# Fitting a minibinder to an SMI1/KNR4 family protein

A surface rich in carboxylates is well served by water, and a binder must replace the interactions it displaces. This site, on an SMI1/KNR4 family protein from Streptomycetaceae, mixes such acidic groups with arginines, nonpolar side chains and a glycine-rich loop.

Target sequence: MVIAALSQVLPTDCGVDEHVDWAAAEAKWGSGFPADFVAFMSAYGAGSLTRDIGILQPLSSDFEEETETARYTWEMEGGREALDVDPSHILAWGATGGGDILGWLTTHADPDAWPVLVWERGSAEFRIHGCGMTEFLRKLLLDEFPTYPISLDLRSADWRFVHWSVARDRRCAGLDTYTGLPR

Starting minibinder, 64 residues: MTVQESFDRFVNRLLRFGFLDPDEMLRRLFSYYEYIAARKGPSEEVYEAFISARDSLRRRLRER

All structures and outcomes here are computed predictions, with no binding measured. Each round applies mutations to the template, the best design so far. Target residues are labelled as such; all others belong to the binder.

## The binder's loop and flanking helices

Round 1 combines F17W and R39P. In the loop, F17 rests against target D52, I53, G54 and A95 through G97, while R39 in helix 2 forms a salt bridge with target E77. The variant underperforms in silico and cannot be placed reliably. Tryptophan may be too bulky, and proline both removes a charge and may disrupt the helix.

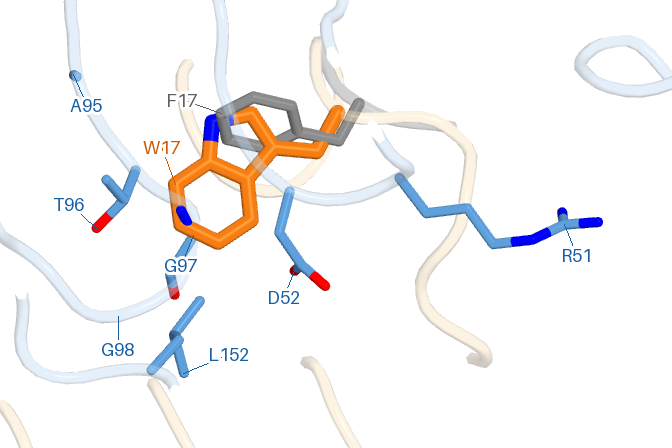
F17W overlaid on the template's pose near target D52, T96 and G97, with the old side chain gray, the new one orange and target residues blue. These views use one predicted model apiece and draw its polar contacts as dashes; the discussion ignores those that don't recur across predictions.

Round 2 makes R13A and R28K. R13, in helix 1, pairs with target E66 and hydrogen-bonds to the backbone of target G99; R28, in helix 2, does likewise with target D52 and G97. By the model, this design is less likely to bind, and its pose is uncertain. Alanine cannot make either interaction, and lysine may not span an acid and a backbone group as arginine does.

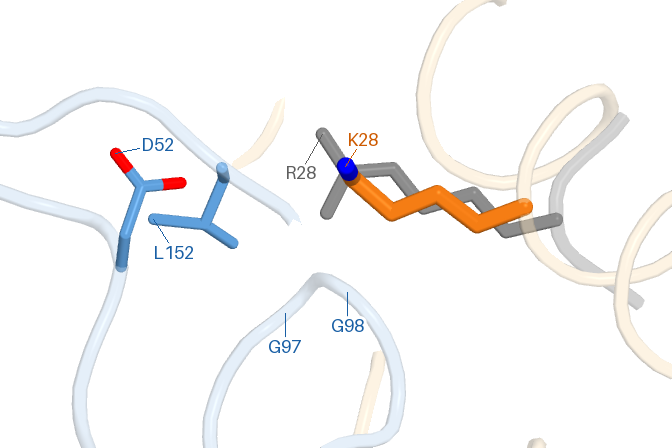
R28K beside target D52, G97 and L152.

Round 3 introduces L20Y and S31E. L20 grazes target D52, and S31 hydrogen-bonds to target R121. The variant performs about the same in silico, so the template stays. Y20 hydrogen-bonds to target D52 and lies against target G97, while E31 hardly reaches target R121. A gain and a loss may cancel.

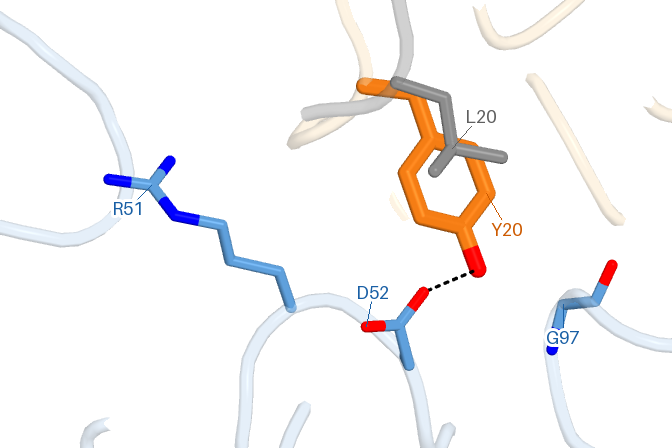
L20Y near target R51, D52 and G97.

Round 4 applies R13E and F17Y, changing the partner of target E66 and the ring beside target I53. The pair underperforms in silico, with no dependable placement. Glutamate would probably repel target E66, and the tyrosine hydroxyl may be costly to bury.

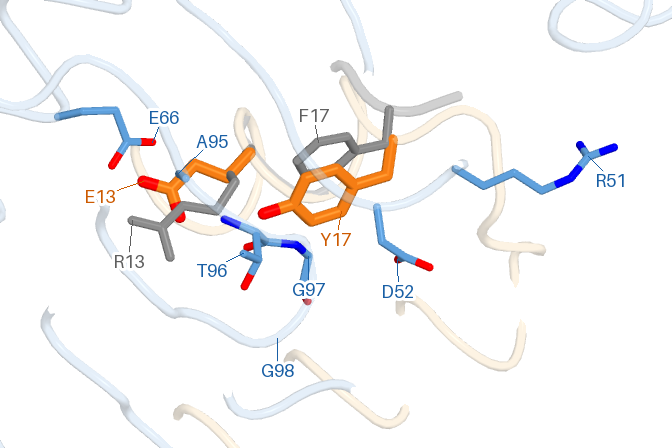
F17Y and R13E overlaid on the template's pose near target D52, E66 and A95.

Round 5 tests G18E and S31D. G18 has no consistent target contact, and S31 has its hydrogen bond to target R121. This design outperforms the template in silico and replaces it, carrying both mutations forward. E18 forms a salt bridge with target R171, whereas D31 only brushes target R121. The new charge pair is the likelier explanation, though neither mutation is tested alone.

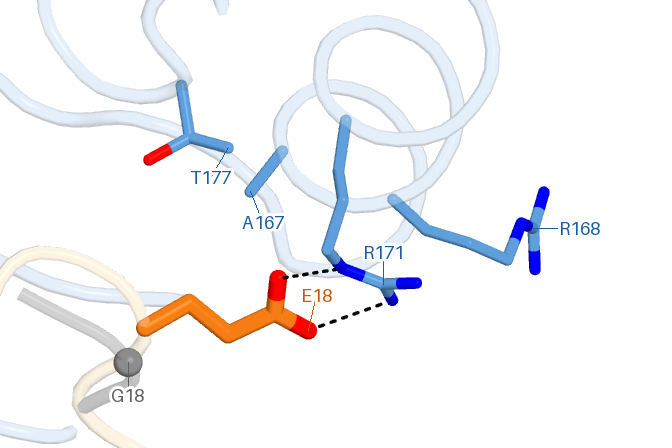
G18E with target A167, R171 and T177.

In round 6, R13F and R28H replace the arginines paired with target E66 and D52. Binding is less likely by the model, which settles on no clear pose. Phenylalanine is uncharged and histidine mostly so, suggesting that both acids lose their counterions.

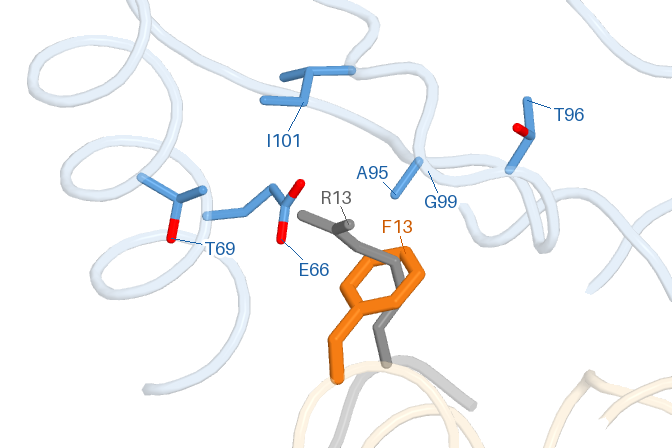
R13F among target E66, A95 and G99.

Round 7 pairs F17N with R39K. F17 covers target D52 through G54, T96 and G97, and R39 pairs with target E77. The variant underperforms in silico. K39 keeps the salt bridge, while N17 hydrogen-bonds to the backbone of target R51 but leaves most of the ring's footprint uncovered. F19 and L20 also lose contacts with target R51. The polar bond apparently does not repay the lost packing.

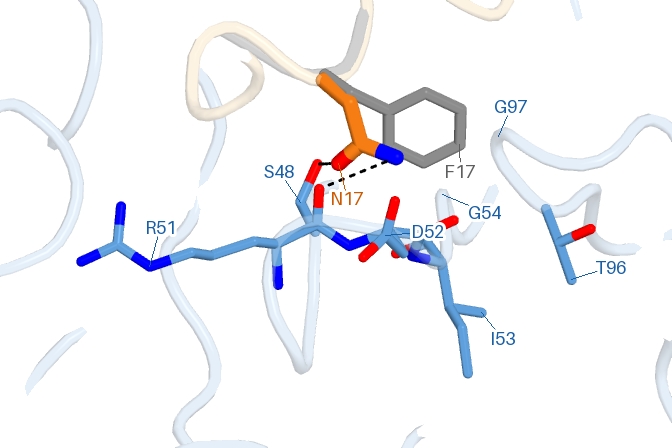
F17N beside target R51, D52 and I53.

Round 8 changes the same ring and salt bridge with F17Y and R39H. By the model, the result is far less likely to bind. No trustworthy pose is available to explain it, but a poorly accommodated hydroxyl and weaker pairing with target E77 could both contribute.

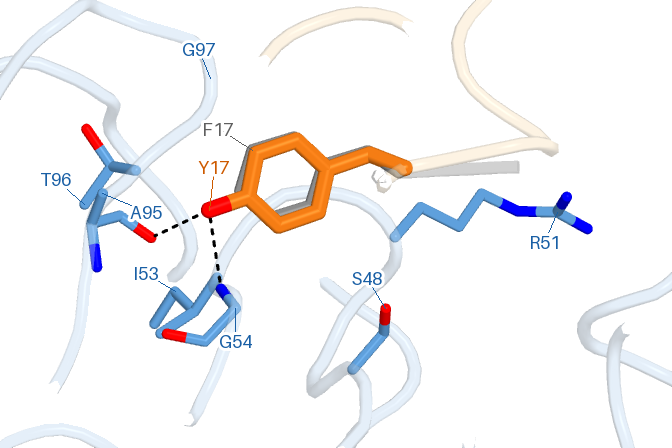
F17Y near target I53, G54 and T96.

Round 9 makes F17L and L20K, replacing that ring and a leucine resting on target R51. The variant outperforms the template by a wide margin in silico, and both mutations are kept. L17 packs against target D52 and I53, and K20 stays on target R51. Nearby, E18 gains backbone hydrogen bonding with target R51 and a hydrogen bond to target T177, while F19 releases target S48 and largely withdraws from target R51. A smaller nonpolar residue may let the loop settle differently, although lysine could share the credit.

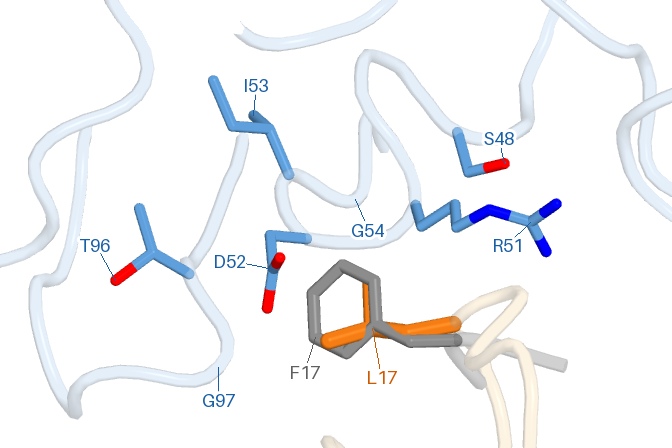
F17L with target R51, D52 and I53.

Round 10 tries L17N and K40F on this new template, where L17 touches target D52 and I53, and K40 forms a salt bridge with target E77. The design underperforms in silico. N17 hydrogen-bonds to target S48 but leaves target I53, E18 loses its backbone bonding with target R51, and F40 only skims target M76 and E77. As in round 7, asparagine seems a poor substitute for nonpolar packing, though the lost salt bridge may also matter.

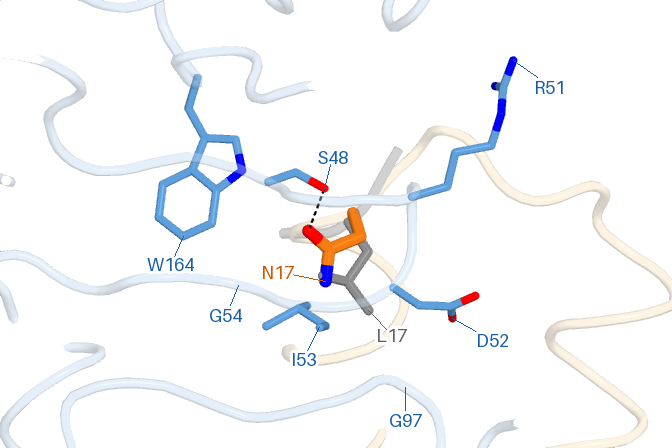
L17N near target S48, R51 and D52.

## Charge pairs around the loop

Round 11 combines R16K and E18R. R16, in helix 1, bridges target D62 and E66 and lies against target L56; E18 pairs with target R171. The model makes this variant much less likely to bind. K16 retains the bridge to target D62 alone, and R18 brings positive charge close to target R171. Repulsion probably compounds the loss of arginine's broader reach.

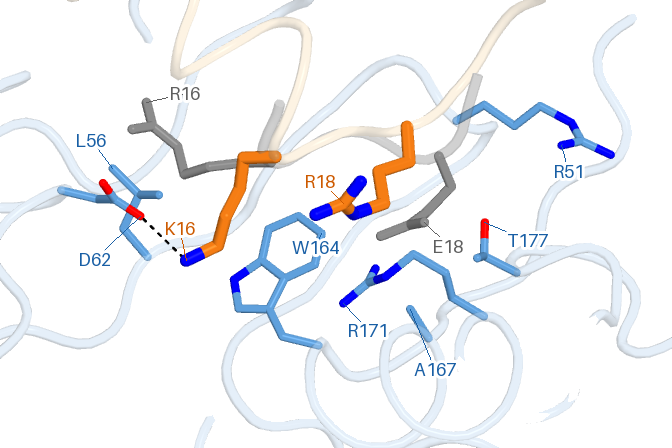
E18R and R16K with target L56, D62, R171 and T177.

Round 12 introduces R16S and F19K, changing the same bridging arginine and a ring in faint contact with target R51, D52 and G97. It underperforms badly in silico. K19 gains a salt bridge to target D52, but S16 finds no lasting partner. Together with round 11, this suggests that R16 is hard to replace, even when a charge pair is added elsewhere.

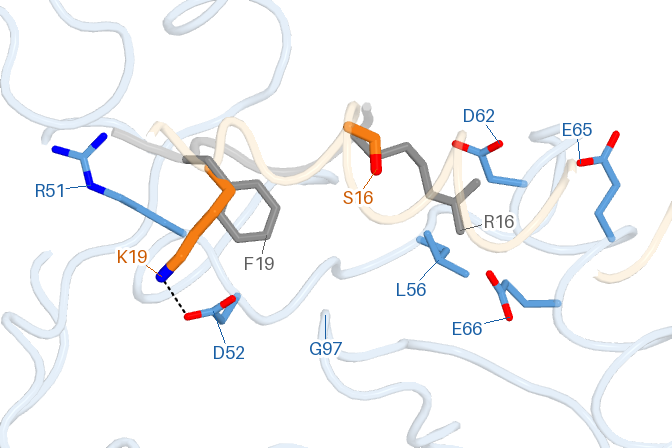
R16S and F19K near target D52, D62 and E66.

Round 13 applies R28H and K40F. R28 pairs with target D52 and lies along target G97 and L152, while K40 pairs with target E77. Binding becomes less likely, by the model. H28 preserves the packing and hydrogen-bonds to the backbone of target G97, but F40 makes no stable contact. The missing salt bridges are the probable cost.

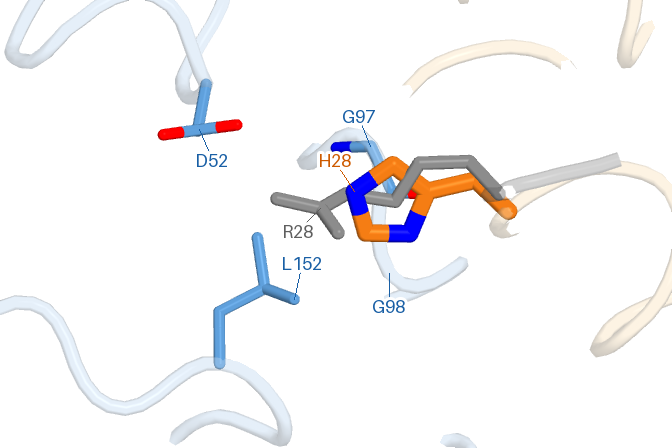
R28H beside target D52, G97 and L152.

## Helix 1 and the edges of the interface

Round 14 tests R9N and F10S. R9 contacts target E65, pairs with target E68 and hydrogen-bonds to target T69; F10 just reaches target G97 and G99. The variant greatly underperforms in silico. N9 keeps the hydrogen bond without the salt bridge, S10 has no regular contact, and R13 loses its bond to target G99. Beyond the lost charge, removing F10 may loosen the binder's own packing.

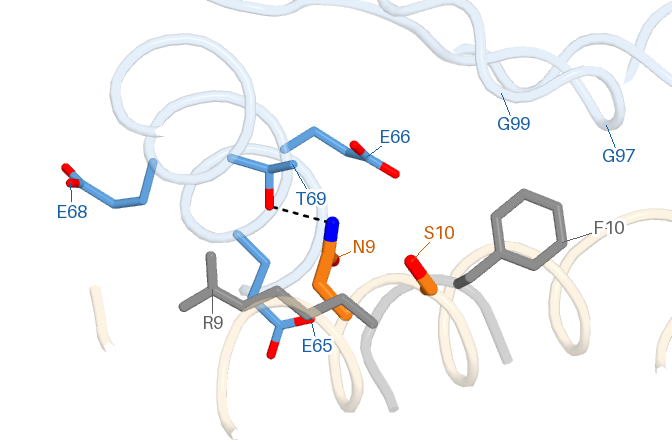
R9N and F10S with target E65, E68, T69 and G99.

Round 15 pairs F10N, at that lightly contacting ring, with R64W, at a terminal arginine close to the like-charged target R171. By the model, this design is far less likely to bind. Neither new residue holds a target contact, and R9, R13 and R16 all lose interactions. Since relieving repulsion ought to help, the result suggests that F10 positions helix 1, although its direct contacts do not show how.

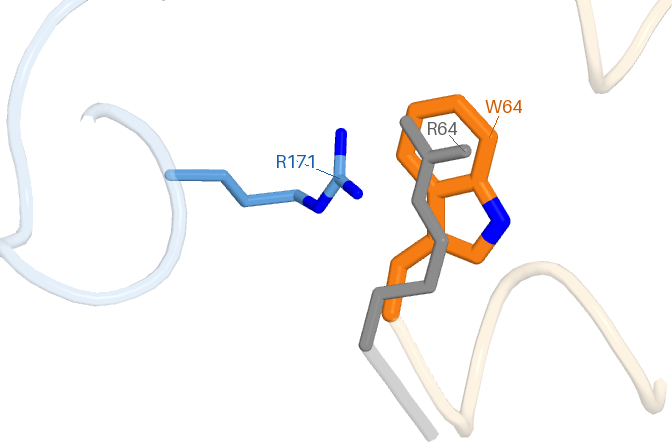
R64W beside target R171.

Round 16 makes F10V and R28E, altering the same ring and the partner of target D52. The pair underperforms severely in silico. V10 makes no persistent contact, and E28 pairs with target R121 instead, leaving target D52, G97 and L152. The helix 1 losses of round 15 recur, so valine may be too small to stand in for F10, though the charge reversal could also be responsible.

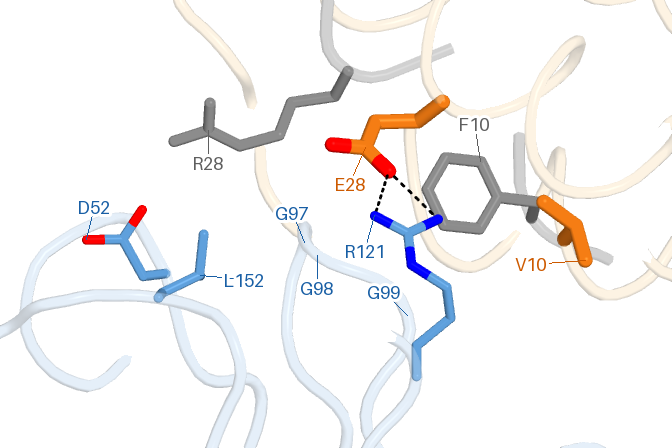
R28E and F10V near target D52, G97, R121 and L152.

## The interface as a whole

The best design is the template from round 9, which carries F17L, G18E, L20K and S31D and far outperforms the starting design in silico.

Final sequence: MTVQESFDRFVNRLLRLEFKDPDEMLRRLFDYYEYIAARKGPSEEVYEAFISARDSLRRRLRER

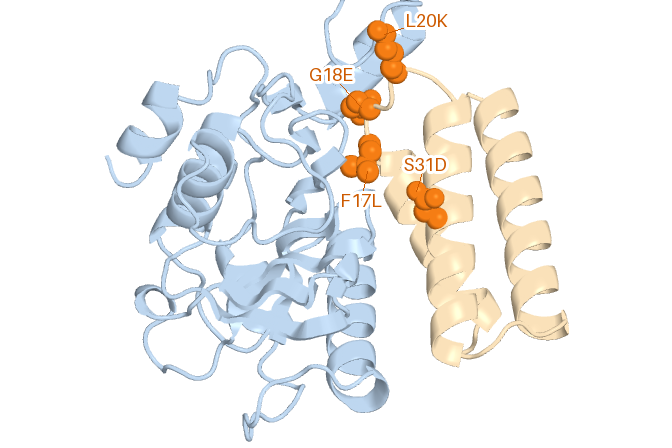
The final complex, with the target pale blue, the binder pale orange and the side chains of F17L, G18E, L20K and S31D as orange spheres.

The predictions favor long, positive side chains facing the target's acids: R9 at target E68, R13 at target E66, R16 between target D62 and E66, R28 at target D52, and R39 and K40 at target E77. Arginine appears especially suitable at positions 13, 16 and 28, where it combines charge pairing with packing.

In the loop, they favor a modest nonpolar residue, leucine, at position 17 against target D52 and I53, and glutamate at 18 facing target R171. K20 and D31 accompany the predicted gains, but their separate value is unknown. F10 seems worth keeping despite its slight contact.

Because mutations come in pairs, these assignments remain inferences. On that basis, the predictions disfavor larger or polar residues at position 17, positive charge at 18, smaller residues at 10, and trading the helices' salt bridges for neutral contacts.